A helix-borne phenylalanine lay at the centre of this site on the type III secretion system SseB-like protein from Streptomyces, with acidic side chains nearby. The starting binder was a three-helix minibinder of 79 residues. Every structure and outcome described here was computed, and none was measured.

Target sequence: MQTTPQGDPVWTPQDQRLPADLVERVSRVLRHVGLPLAHENDDVGVFLTRGDGQPMNAPEPADHVALSWHTPPALFDAADQEGGGGPTARLMCAVDDAMEATLREVLAAAGLHVAPHPATETLAVWPAPPR

Starting binder: MTVREKIVSELNEELRRVEKENPDSEKSQDLVIFTRLSVKQHPLNLPKALEYAVKAAKKVHQGLAEVLEELLAIAEANS

A model of the two together, with the target as the first chain:
């Protein structure tokens, strides 16, 4: 686990015990098609997490990688300034929906199994079953 | 079950309840959306995500605001 000088945790895929081979494969596909990866709170792009309802520091290894689209912090700040029920929040929701659909299609085309995680319904990726 | 897992589970249950019980309230539906967005935008800092949600909920849905304040207190005590 890494932290900033102010103590904010930075949870890498390794810190979260995500499967290393799956992380590498997902990351490679995303970079190949030009989709950015987000690693810190201020990054834009695909954030890789457990997304299974377990804590970020759970000791049990995950069998999957969950995905979410991380928008610029300024966009969220604008939604917050509108009180959370305004057009910017609706725009963020539309972006989230569009990017999840895109991630589903791209990763499935790359041969990965993509589905909502049964515990959380967060979009997640598993390796394709062996033949 | 960990403290975070309990908080997230209770949060999701309450959001579903608010969504289901207020189908005609655009403000309540938007509040549920914003709360989910805040958690997604702050995956590494649950107390911060809940602080944003509390602020929004106080303007729209006092019942949800009270639940979120309880969850925030638990999250802060266990950070």
């Amino acid at each position: 686990m890494q932290t900033t000088p102010q103590g904010d945790p930075v949870w890498t895929p390794q810190d979260q015990r995500l499967p290393a081979d799956l992380v590498e494969r997902v990351s490679r596909v995303l970079r190949h098609v030009g989709l950015p990866l987000a690693h810190e709170n201020d990054d834009v792009g695909v954030f890789l997490t457990r997304g299974d309802g377990q804590p970020m520091n759970a000791p049990e290894p995950a069998d999957h990688v969950a995905l979410s689209w991380h928008t610029p912090p300024a966009l969220f700040d604008a939604a917050d300034q509108e009180g959370g029920g305004g057009p910017t929040a609706r725009l963020m929701c539309a972006v989230d929906d569009a990017m999840e659909a895109t991630l589903r299609e791209v990763l499935a085309a790359a041969g990965l199994h993509v589905a909502p995680h049964p515990a959380t319904e967060t979009l997640a990726v598993w390796p394709a079953p062996p033949r | 079950m960990t403290v975070r897992e309990k908080i997230v589970s209770e949060l999701n249950e309450e959001l579903r309840r608010v969504e289901k019980e207020n189908p005609d309230s655009e403000k309540s539906q938007d509040l549920v959306i914003f709360t989910r967005l805040s958690v997604k935008q702050h995956p590494l800092n649950l107390p911060k995500a809940l602080e944003y949600a509390v602020k929004a909920a106080k303007k729209v849905h006092q019942g949800l605001a009270e639940v979120l304040e309880e969850l925030l207190a638990i999250a802060e005590a266990n950070s």

The first candidate combined p.Glu5Asp and p.Gln41Phe. In helix 1, Glu5 had touched target Gly53 and hydrogen-bonded to Gln54; in helix 2, Gln41 had hydrogen-bonded to target Thr71 and rested against Phe76. Predicted binding was reduced, and the starting binder remained the template, the best design so far. Asp5 kept only the Gly53 contact, while Phe41 lay against target His70 and Phe76. The lost hydrogen bonds at either position may have been responsible.

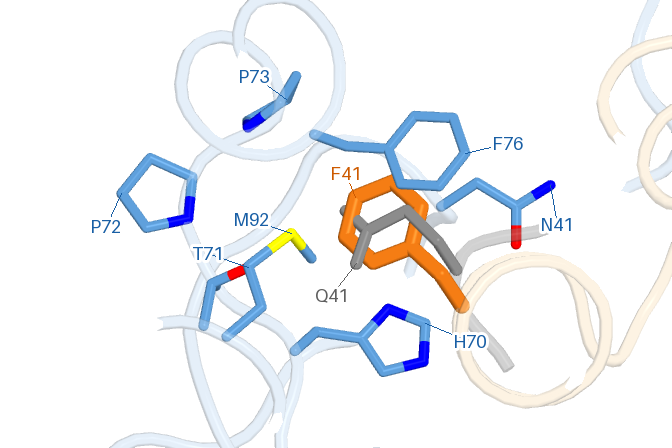
The p.Gln41Phe substitution near target His70, Thr71 and Phe76, with the old side chain gray, the new one orange and target residues blue. Only one of the repeated predictions is pictured each time, with dashes for its possible hydrogen bonds; only those that persist from model to model count as bonds in the text.

Next, p.Ser38Val in helix 2 accompanied p.Tyr52Asn in helix 3. Both original residues had contacted target Phe76, and Tyr52 also met Asp80. The candidate ranked far worse. It could not be placed reliably on the target, perhaps because the aromatic ring was gone or the branched valine crowded the interface.

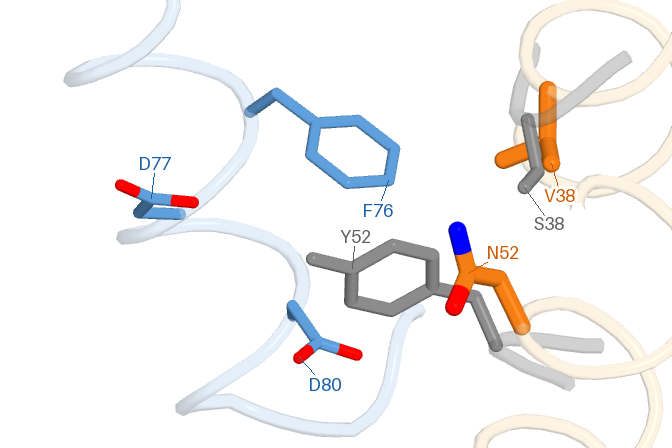
The p.Tyr52Asn and p.Ser38Val substitutions beside target Phe76, Asp77 and Asp80.

The substitution p.Glu13Lys reversed a helix 1 charge that had no persistent partner on the target. Predicted binding was essentially unchanged. Lysine found no partner either, and it was not retained.

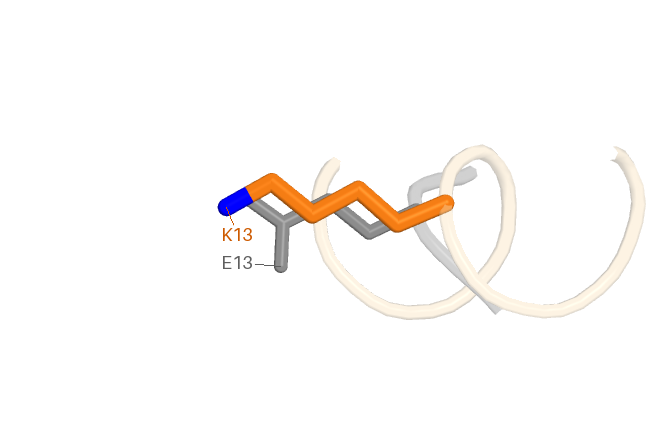
The p.Glu13Lys substitution, with no target residue close enough to draw.

In helix 2, p.Glu26Arg and p.Lys40Ala replaced residues that had formed salt bridges, Glu26 with target Arg90 and Lys40 with target Asp96 and Glu100. The pair was predicted to be damaging. Arg26 put a positive charge beside Arg90, and Ala40 only grazed target Ser68 and His70. Either loss of charge pairing could have contributed.

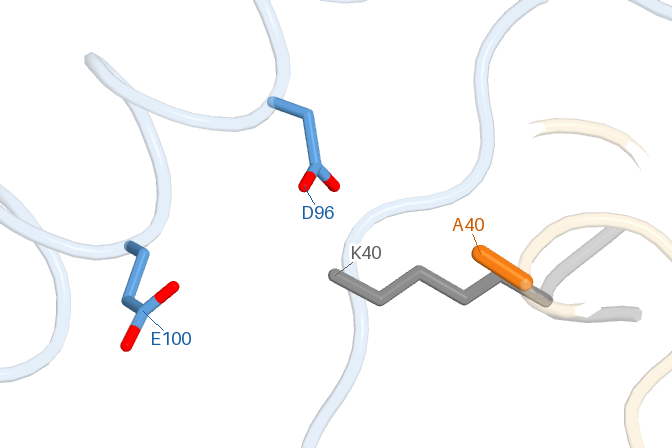
The p.Lys40Ala substitution with target Asp96 and Glu100.

On helix 3, p.Glu51Lys altered a residue without lasting target contact. Predicted binding improved, and this candidate became the template. Lys51 also stayed clear of the target, but binder Asn45 and Lys48 gained polar contacts with target Asp8, and binder Arg4 met target Gly53. A more positive binder may have suited the acidic surface, although no direct contact explained the gain.

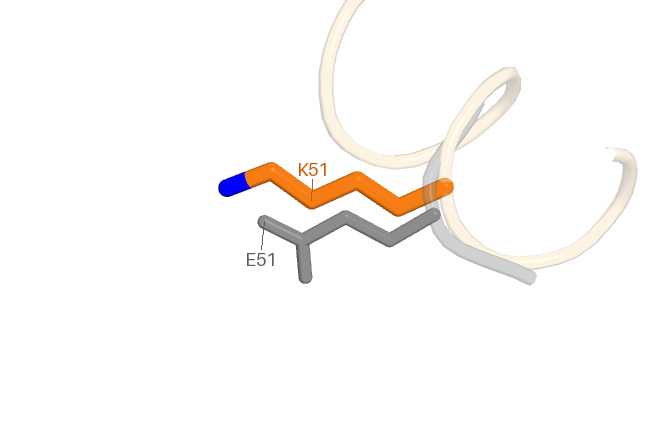
The p.Glu51Lys substitution, with no target residue within drawing distance.

With p.Lys55Arg, a helix 3 lysine paired with target Asp80 was exchanged for another base. This ranked worse than the template. Arginine preserved the salt bridge, so the contacts left the decline unexplained.

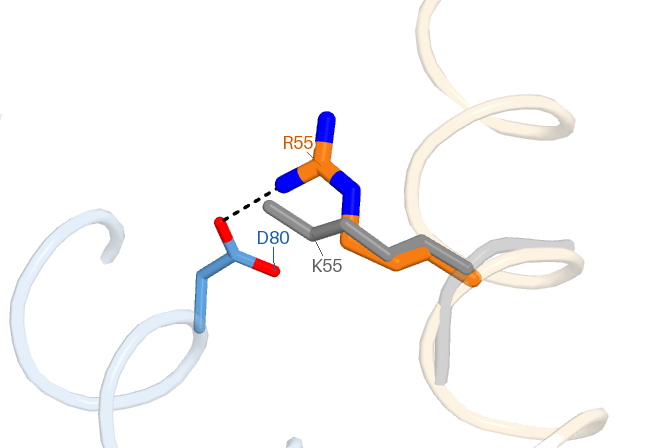
The p.Lys55Arg substitution opposite target Asp80.

Another candidate joined p.Lys40Ala to p.Leu44Met. Besides its salt bridges, Lys40 had made a backbone hydrogen bond to target His70, while Leu44, in the loop after helix 2, had nestled against target Trp11, Phe47 and Met56. Predicted binding was greatly reduced. Ala40 had no stable contacts, whereas Met44 kept the leucine's partners and added target Val10. That pointed toward the missing lysine, though neither substitution was tested alone.

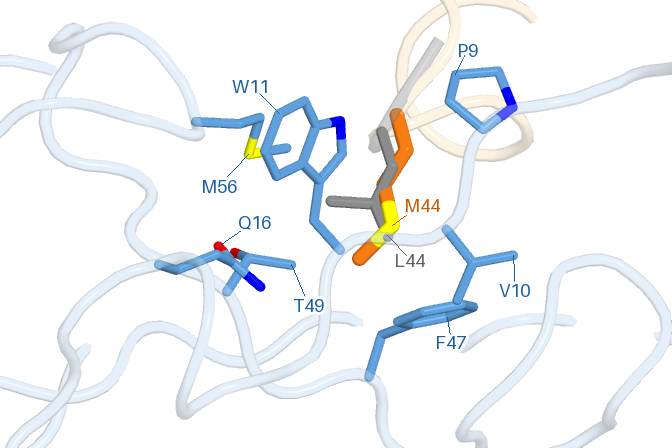
The p.Leu44Met substitution among target Val10, Trp11, Phe47 and Met56.

The substitutions p.Glu5Trp and p.Lys48Arg came together. Glu5 had engaged target Gly53 and Gln54, and Lys48 in helix 3 had paired with target Asp8. They were predicted to be tolerated, ranking about level, and were not kept. Trp5 still touched Gly53, and Arg48 bridged target Asp8 and Asp42, but binder Glu26 lost its link to target Arg90. Gains and losses may have cancelled.

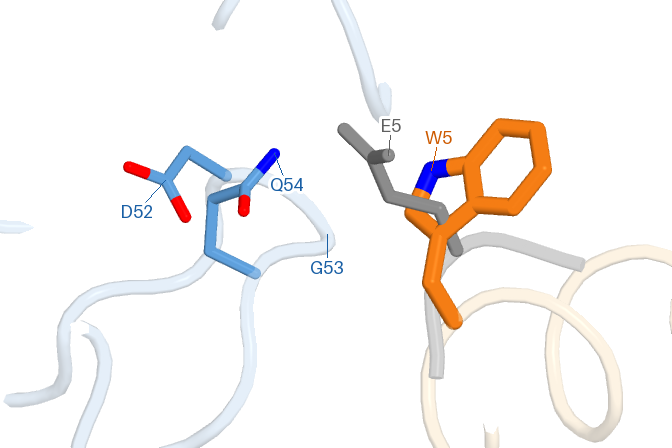
The p.Glu5Trp substitution by target Asp52, Gly53 and Gln54.

Then p.Glu26Pro was paired with p.Ala56Gln. Glu26 had bridged to target Arg90, and Ala56 in helix 3 had brushed target Gly83 and Gly84. Predicted binding was about the same, and the template stood. Pro26 lost contact, while Gln56 hydrogen-bonded to target Asp80 and leaned on Gly83, possibly compensating.

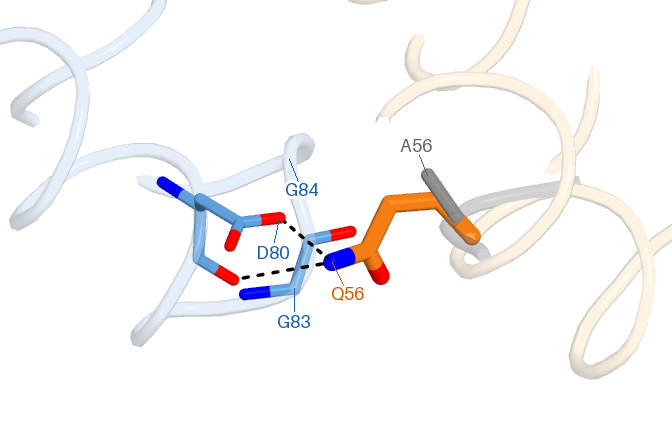
The p.Ala56Gln substitution near target Asp80, Gly83 and Gly84.

The substitution p.Lys55Gln put a neutral amide in place of the lysine paired with target Asp80. The candidate ranked worse. Glutamine made no sustained contact, which suggested that the salt bridge had been useful.

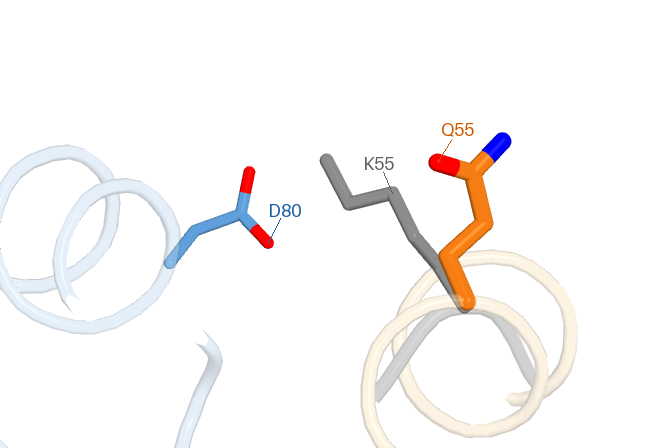
The p.Lys55Gln substitution with target Asp80.

The following candidate carried p.Arg4Tyr and p.Ala53Gly. In helix 1, Arg4 had lain against target Gly53; the binder's own Ala53, in helix 3, had no regular target contact. The combination was predicted to be advantageous, and both entered the template. Tyr4 only skimmed target Gly53 and the new glycine made no contact, but binder Val8 and Asn12 now reached target Thr120. Helix 1 may have settled differently, through either substitution or both.

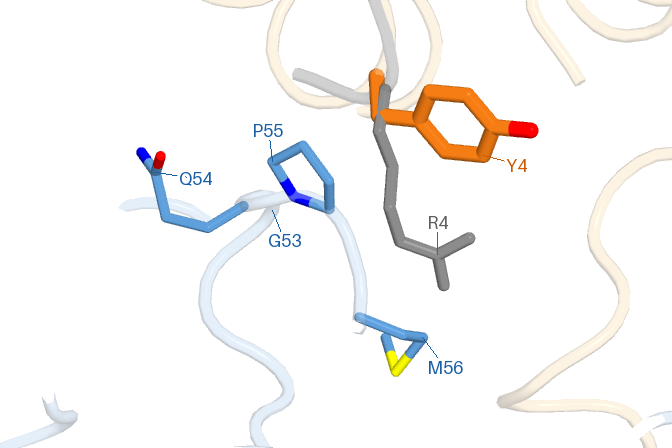
The p.Arg4Tyr substitution alongside target Gly53, Gln54, Pro55 and Met56.

On this template, p.Arg16Val was combined with p.Lys55Arg. Arg16 in helix 1 had formed a salt bridge with target Glu121, as Lys55 had with target Asp80. Predicted binding was sharply reduced. Arg55 kept its bridge, but Val16 had no partner, and the binder's contacts with target Thr120 vanished. The drop exceeded that for p.Lys55Arg alone on the earlier template, suggesting that Arg16 helped anchor helix 1.

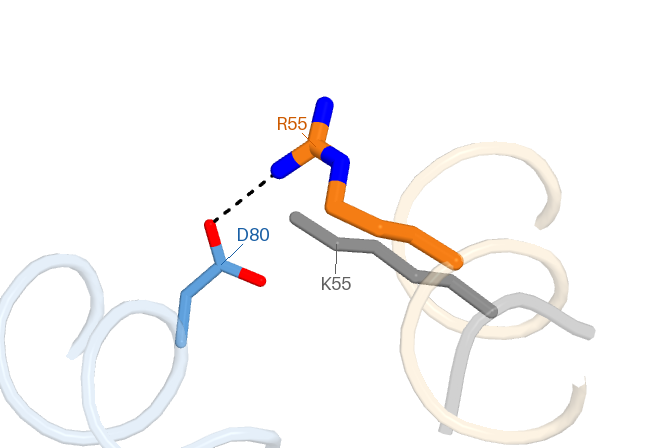
The p.Lys55Arg substitution beside target Asp80.

The substitution p.Gln41Arg changed a residue that had touched target His70 and Phe76 and hydrogen-bonded to the Thr71 backbone. It ranked better and was carried into the template. Arginine kept those contacts, adding hydrogen bonds with target Asn41 and a salt bridge with target Asp42. Its long stem probably preserved the packing while its charged tip reached the acidic loop.

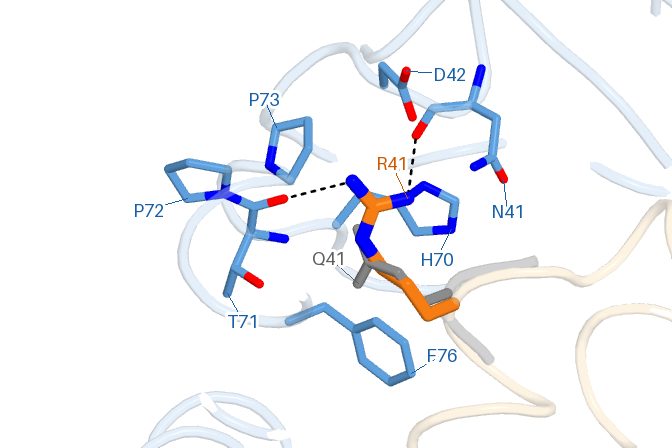
The p.Gln41Arg substitution amid target Asn41, Asp42, His70, Thr71 and Phe76.

In helix 2, p.Phe34Gln replaced a ring surrounded by target Phe76, Ala79, Asp80, Gly84 and Ala89. The change was predicted to be severely damaging. No dependable bound arrangement emerged, plausibly because a polar amide was a poor filler for this largely nonpolar hollow.

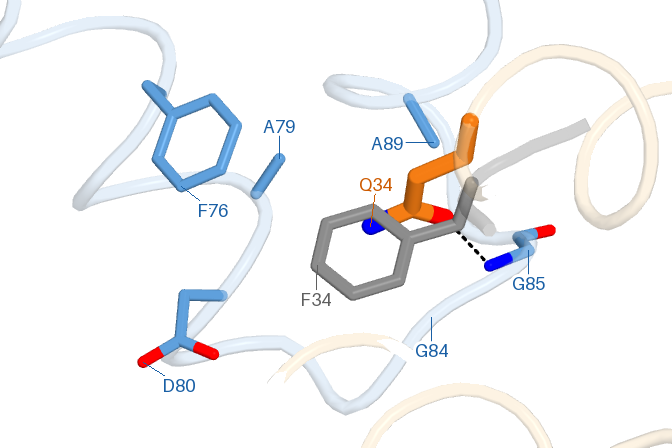
The p.Phe34Gln substitution with target Phe76, Ala79, Asp80, Gly84 and Ala89.

The loop substitution p.Asn45Trp affected a residue with no consistent target contact in the current template. It ranked far worse. Trp45 met target Pro9, but the backbone hydrogen bonds from binder Lys40 to target His70 and from binder Arg41 to target Asn41 disappeared. The bulky ring may have displaced the end of helix 2.

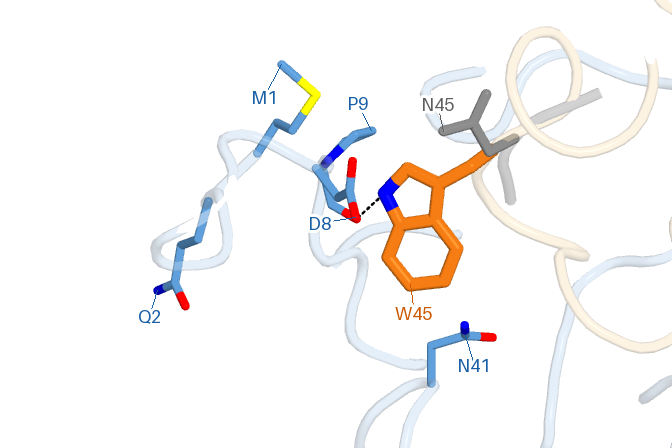
The p.Asn45Trp substitution near target Asp8, Pro9 and Asn41.

At the same loop position, p.Asn45Ser was tried with p.Tyr52Asp, which replaced the ring lying on target Phe76 and Asp80. Predicted binding was heavily reduced. The modelled placement was too uncertain to assign contacts. Losing the ring and putting an acid near Asp80 was a likely cause, though the serine could not be cleared.

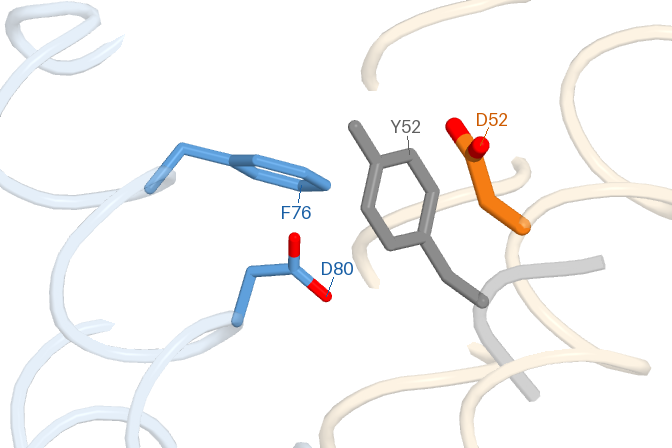
The p.Tyr52Asp substitution facing target Phe76 and Asp80.

On its own, p.Tyr52Ala changed that same neighbour of target Phe76 and Asp80. The candidate ranked far worse than the template. Alanine scarcely reached either residue, and helix 1 lost its contacts with target Thr120 and Glu121. The tyrosine therefore seemed to help seat the whole binder.

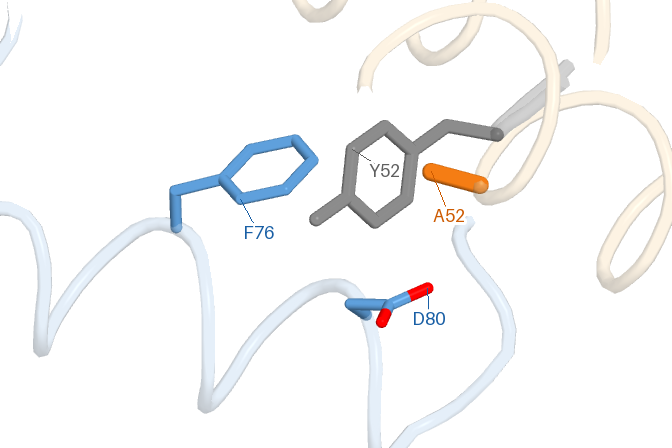
The p.Tyr52Ala substitution next to target Phe76 and Asp80.

The best design overall was the template carrying p.Arg4Tyr, p.Gln41Arg, p.Glu51Lys and p.Ala53Gly. It ranked far better than the starting binder, and its interface was predicted with confidence.

Final binder: MTVYEKIVSELNEELRRVEKENPDSEKSQDLVIFTRLSVKRHPLNLPKALKYGVKAAKKVHQGLAEVLEELLAIAEANS

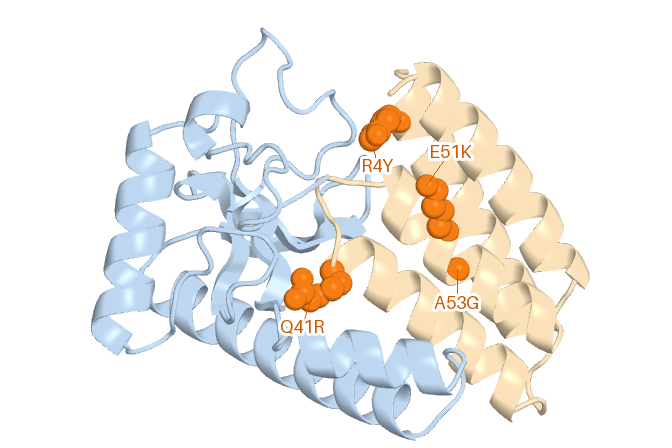
The final complex, with the target pale blue, the binder pale orange and side chains that differ from the start as orange spheres.

Taken together, the predictions favored aromatic side chains at binder positions 34 and 52, covering target Phe76 and its surroundings. Around that core they favored bases matched to target acids: Arg41 with Asp42, Lys55 with Asp80 and, on evidence from paired substitutions only, Lys40 with Asp96 and Glu100 and Arg16 with Glu121. Lys51 and the combination of binder Tyr4 and Gly53 appeared to help indirectly. Binder Leu37 and Leu44 supplied nonpolar contacts near target Met92 and Phe47, respectively, although their contributions were never isolated.

The predictions disfavored small or polar replacements for the core rings, arginine or glutamine at position 55, and tryptophan at loop position 45. A positive charge facing target Arg90 was also suspect. Added contact did not reliably improve predicted binding; the clearest gain to interpret came from a side chain that kept its existing packing and hydrogen bonding while reaching another acid on the target.